The target is dCTP pyrophosphatase from Enterobacteria phage T4.

Target sequence: MAHFNECAHLIEGVDKAQNEYWDILGDEKDPLQVMLDMQRFLQIRLANVREYCYHPDKLETAGDVVSWMREQKDCIDDEFRELLTSLGEMSRGEKEASAVWKKWKARYIEAQEKRIDEMSPEDQLEIKFELVDIFHFVLNMFVGLGMNAEEIFKLYYLKNKHNFERQDNGY

Starting minibinder: GETMAEKLRKEIENNPNISDSDKEMAFSMIDSYEEAAEAAGGDDEGLAALEEELRRLQRAIRIFYGN

Here is the predicted structure of the unmutated complex.
């Protein structure tokens, strides 16, 4: 299972990806579908070189799906801790940055009060990459169920409208 | 003319950025799609779905190895 913190070495890559956005999408107009395609390929490749990794297209039993989902959750849990730490300015070093959520640390109050827009561009990008890392594992959950972008959107649309109506009823 | 699968096999074979292991994996995926297409016979909706899966594979190959 891969946990990636790629921020420091990815700054130049972010500019390139932004400049090449439409080329990356190609004929596919739905970026969510492109991300699912990339993620599915990455997971199949991992399964091909690691016997202990599940192939996302071969989750045949409920037990297979349980194992797949628990693996994704374990990765999300690890990455969530990194996300919280990144809100303490990773440019300060991981140990000092974690003070933002460790209320017994001397820097806790100072770290809690730091405005996001006053952080360095590198620190702001780190926060975004940690959230995108979590998103990779959420994408894996959809891939494991064989869902495509159209289905995800349709179900989201239905649920989101339902939730809006619940707010009208006092939820 | 040349099928999409035939074009993709050539694209993969000729790409120096793809390791032999990754080429073998991709060829196996194409084999699976072609086998499914033969089994589908004249089912136009099934064949269209399989062709879309092949386009998605082609896209992934170009993104990861197309530099």
């Amino acid at each position: 299972m891969a946990h990636f913190n790629e921020c420091a070495h990815l700054i130049e890559g972010v500019d390139k990806a932004q400049n090449e956005y439409w080329d990356i999408l190609g004929d596919e107009k739905d970026p969510l579908q492109v991300m699912l395609d990339m993620q599915r390929f990455l997971q199949i490749r991992l399964a091909n070189v690691r016997e202990y990794c599940y192939h996302p297209d071969k989750l045949e039993t409920a037990g297979d799906v349980v194992s797949w989902m628990r693996e994704q959750k374990d990765c999300i849990d690890d990455e969530f801790r990194e996300l919280l730490t990144s809100l303490g300015e990773m440019s300060r070093g991981e140990k000092e940055a974690s003070a933002v959520w460790k209320k017994w640390k001397a820097r806790y109050i100072e770290a809690q009060e730091k405005r996001i827009d006053e952080m360095s561009p590198e620190d702001q990008l780190e926060i975004k990459f940690e959230l995108v890392d979590i998103f990779h594992f959420v994408l894996n959950m959809f891939v494991g169920l064989g869902m495509n972008a159209e289905e995800i959107f349709k179900l989201y649309y239905l649920k989101n409208k339902h939730n809006f109506e619940r707010q009208d009823n006092g939820y | 003319g040349e099928t999409m699968a035939e074009k993709l096999r050539k694209e993969i074979e000729n790409n120096p950025n793809i390791s032999d292991s990754d080429k073998e994996m991709a060829f196996s995926m194409i084999d699976s799609y072609e086998e499914a297409a033969e089994a589908a016979g004249g089912d136009d909706e099934g064949l269209a779905a399989l062709e879309e899966e092949l386009r998605r594979l082609q896209r992934a190959i170009r993104i990861f190895y197309g530099n």

Every structure and binding outcome here is a computed prediction, and none has been measured in the lab.

The first mutant combines M25T, E52S, R56Y and F64E. In the starting binder, our initial reference, M25 rests against the target's F41, I44, R45 and N48, while E52 sits near the like-charged E28. Binder R56 lies against Q33 and D37, and F64 against M38 and F41. For this binder, the combination is predicted to hinder binding severely. The mutant has no reliable placement on the target. Losing the large hydrophobic side chains at 25 and 64 is a plausible cause, though no single swap can be blamed.

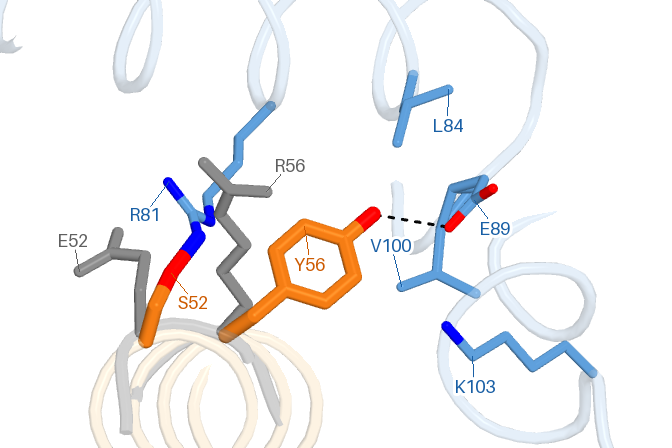
R56Y and E52S, with the old binder overlaid on the new pose, old side chains in gray, new ones in orange, and target R81, L84, E89, V100 and K103 in blue. These views use one predicted model apiece and draw its polar contacts as dashes; the discussion ignores those that don't recur across predictions.

Next is M29F, in the binder's second helix, where methionine touches target I44. All told, the M29F variant is expected to bind more weakly. The ring still meets I44, but binder Y65 loses its hydrogen bond to target R45, among other shifts. A rigid ring may fit this spot less comfortably than a flexible chain.

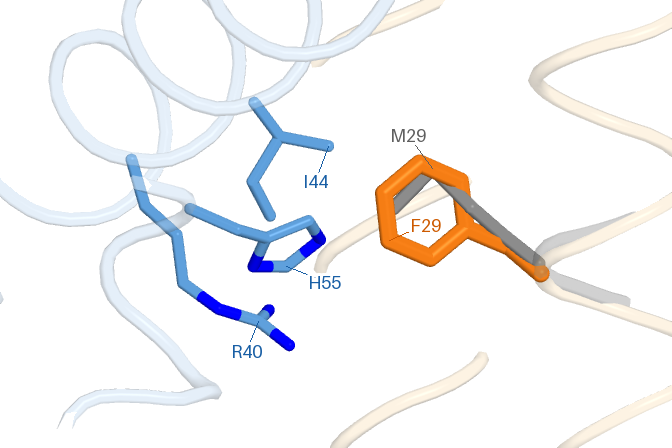
M29F with target R40, I44 and H55.

D22Y replaces an aspartate on the same helix that leans on target R45 and forms a salt bridge with it. This swap greatly weakens predicted binding. No dependable bound arrangement emerges, which suggests that the charge pair helps locate the binder and that a bulky, neutral tyrosine cannot stand in.

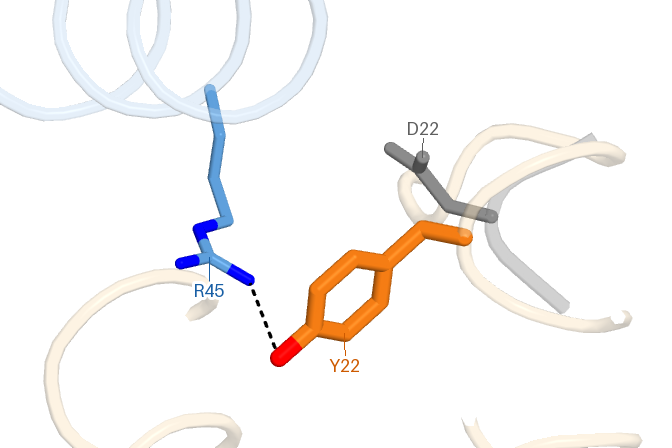
D22Y and target R45, with the old binder overlaid on the new pose.

M29Y returns to the methionine that touches target I44. Against the target, this variant is predicted to perform worse than the reference. The tyrosine contacts the target's R40 and I44 and hydrogen-bonds to its R40 and D57, while binder R56 and R59 slip off Q33 and V34, respectively. Both aromatic swaps at 29 fall short, so the ring's shape probably costs more than new hydrogen bonds repay.

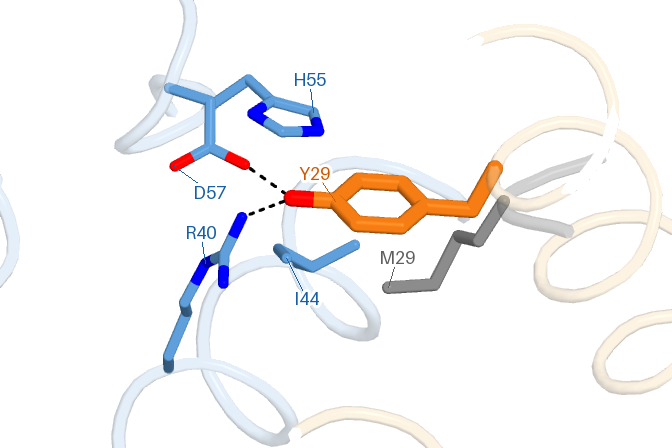
M29Y with target R40, I44, H55 and D57.

R56S shortens the third-helix arginine that lies against target Q33 and D37. For this binder, the swap is modelled as roughly binding-neutral, so the reference stays. Serine hydrogen-bonds to D37, and keeping a polar link to that acid may make up for the lost bulk.

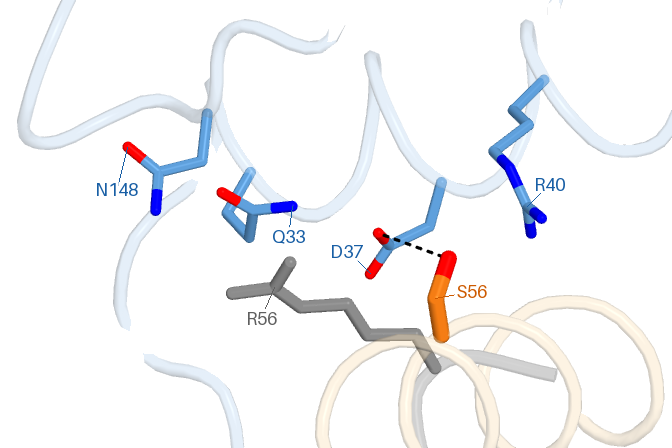
R56S with target Q33, D37, R40 and N148.

D22W and R56N come together, changing the binder's salt bridge partner for target R45 and its contact with Q33 and D37. All told, the pair is computed to bind far more weakly, and its position on the target is uncertain. Given the earlier single swaps, replacing D22 with another large aromatic is the likelier cause, although R56N is not tested alone.

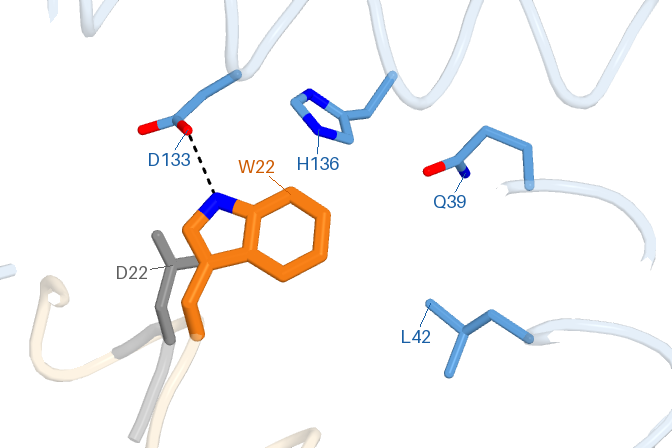
D22W, with the old binder overlaid on the new pose, and target Q39, L42, D133 and H136.

Another mutant carries Y33D, R56K, L57Q and I63V. In the reference, binder Y33 hydrogen-bonds to target R40, R56 meets Q33 and D37, L57 touches F41, and I63 touches M38. These swaps leave predicted binding about as it is, and are not kept. Binder D33 has no lasting partner and Q57 only grazes F41, but K56 forms a salt bridge with D37 and V63 still reaches M38. Elsewhere, binder S21 gains a hydrogen bond to target N48, and R59 to the backbone of I24. Either gains offset losses, or these positions are fairly forgiving.

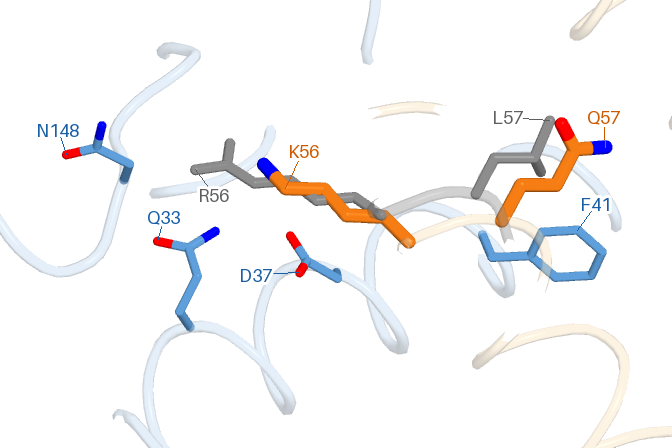
R56K and L57Q with target Q33, D37, F41 and N148.

R59T changes a third-helix arginine that presses on target E28 and V34 and forms salt bridges with E28 and D37. Against the target, the R59T variant is predicted to outperform the reference, and takes its place. Threonine keeps the V34 contact and gives up the salt bridges, while binder E52 no longer sits close to target E28. The contacts do not clearly explain the gain. Less repulsion may help, and exposed salt bridges often earn little once a long side chain has been immobilized and stripped of water.

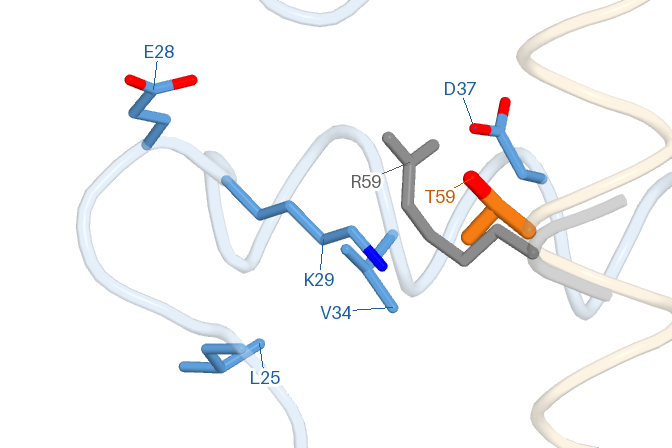
R59T with target L25, E28, K29, V34 and D37.

On top of R59T come D22E, M25K, E53Q and I63L. Binder D22 and E53 pair with target R45 and R40, respectively, M25 covers F41, I44, R45 and N48, and I63 meets M38. For this binder, the set is expected to hinder binding badly, and it yields no trustworthy pose. Lysine at 25 would put a positive charge on a largely hydrophobic patch beside R45, which seems costly, but the other swaps may contribute.

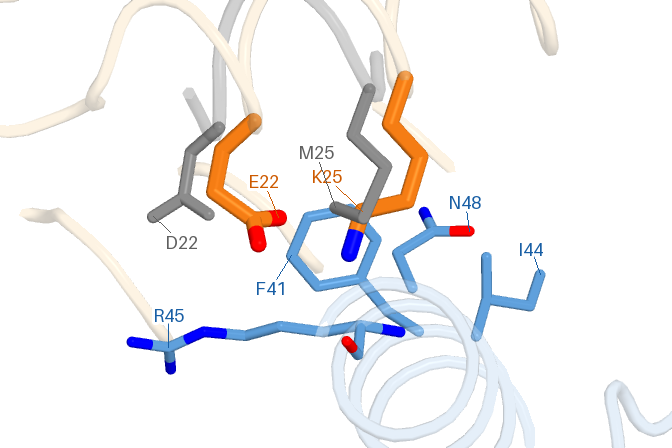
M25K and D22E with target F41, I44, R45 and N48.

The next mutant pairs G42N, in a binder loop with no stable target contact, with A60V, where a third-helix alanine touches target F41. All told, this variant is predicted to bind far more strongly, and it becomes the reference. V60 reaches target D37 and M38 as well as F41, while N42 stays out of contact. The gain comes even though binder E53 loses its salt bridge to R40. Valine probably fills space that alanine leaves empty, though this mutant cannot separate the two swaps.

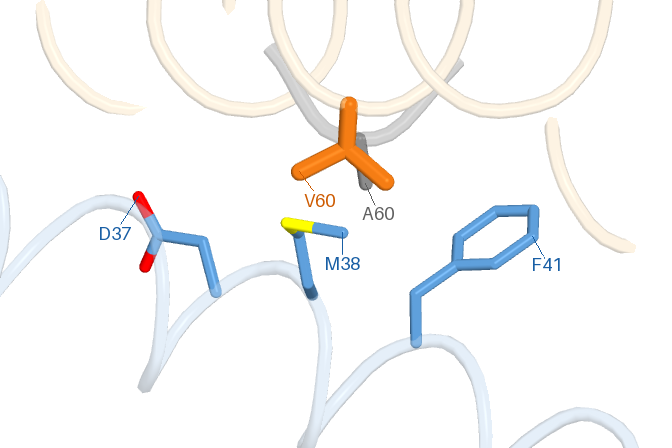
A60V with target D37, M38 and F41.

K10R, S21Q, E38A and E53L are spread over the binder's three helices, at positions with no persistent target contact in the reference. Together they slightly strengthen modelled binding, and all are carried forward. Q21 brushes target N48 and V49, the other new side chains remain unengaged, and binder T59 gains a hydrogen bond to target E28. These small additions at the rim may account for the difference, but no one swap earns the credit.

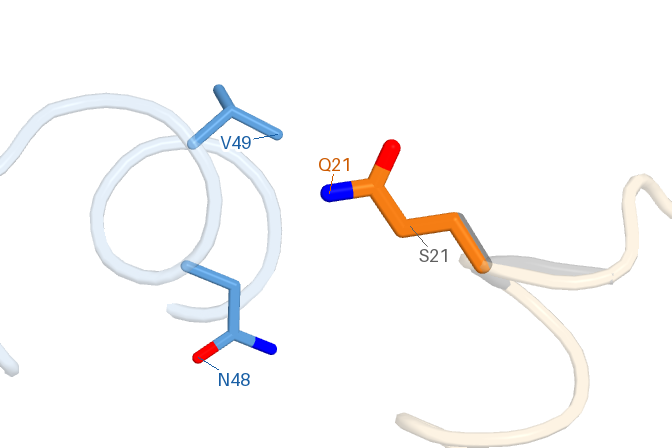
S21Q with target N48 and V49.

R56F replaces an arginine that now both rests on target Q33 and D37 and forms a salt bridge with D37. Against the target, this variant is computed to perform far worse than the reference. The ring contacts D37, R40 and F41, but packing is lost between binder D22 and target R45, M25 and I44, and M29 and F41. Unlike serine or lysine, phenylalanine offers D37 no polar partner, and its bulk may also pry the second helix away.

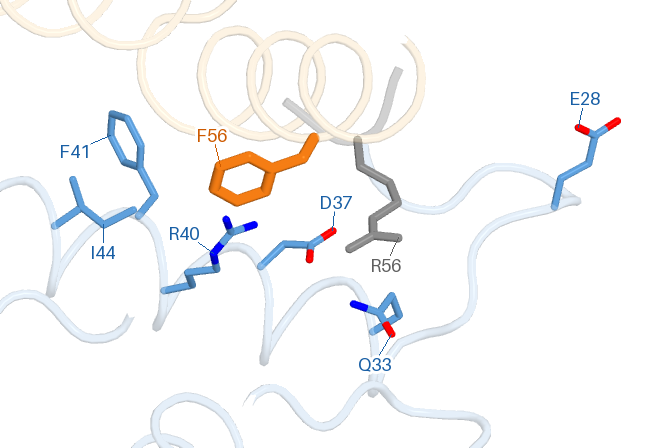
R56F with target E28, Q33, D37, R40, F41 and I44.

Q21S and F64N change the binder's light touch on target N48 and V49 and the ring that sits against M38, F41 and L42. For this binder, the prediction is that the pair probably hinders binding, so it is set aside. S21 loses contact, N64 only skims F41, and binder R55 and T59 let go of target E28. A small polar side chain likely leaves the hydrophobic patch poorly covered, though its effect is not isolated.

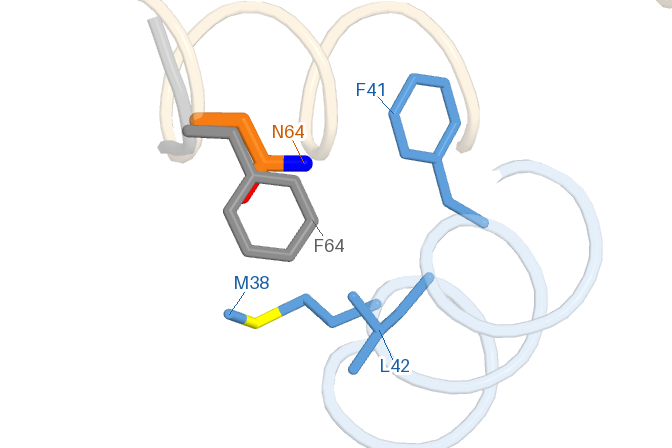
F64N with target M38, F41 and L42.

N42G and E51D alter a binder loop residue and a third-helix residue, neither in regular contact with the target. All told, the variant is expected to bind much as the reference does, and is not adopted. Neither new residue engages the target. Since restoring glycine has little apparent cost here, A60V looks like the main source of the earlier large gain.

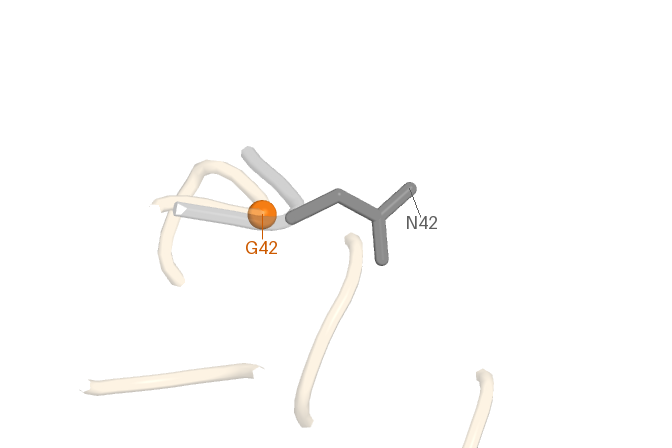
N42G, with no target residue near enough to show.

The best design overall carries K10R, S21Q, E38A, G42N, E53L, R59T and A60V. It is predicted to bind far better than the starting binder, with a confidently modelled interface.

Final sequence: GETMAEKLRREIENNPNISDQDKEMAFSMIDSYEEAAAAAGNDDEGLAALEELLRRLQTVIRIFYGN

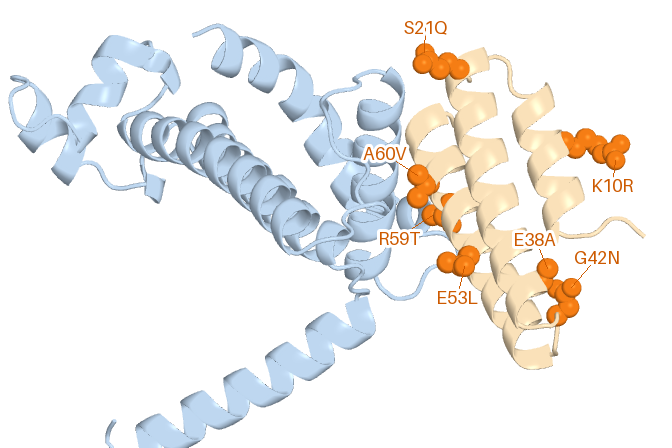
The whole final complex, with the target in pale blue, the binder in pale orange, and side chains that differ from the start as orange spheres.

The predictions favor a binder that snugly covers target F41 and its neighbors M38, L42 and I44. Binder M25, M29, L57, V60, I61, I63, F64 and Y65 supply that mostly hydrophobic cover. Valine appears to suit position 60 better than alanine, and flexible methionine beats either ring tried at 29. Large nonpolar side chains look worth keeping at 25 and 64, though that evidence comes from combined swaps.

Around this core, the predictions favor aspartate at binder position 22 to pair with target R45, a polar partner for target D37 at 56 (arginine, lysine or serine), and compact threonine over arginine at 59, near target E28. They argue against aromatics at 22, 29 and 56 and, more tentatively, against charged or small polar residues at 25 and 64.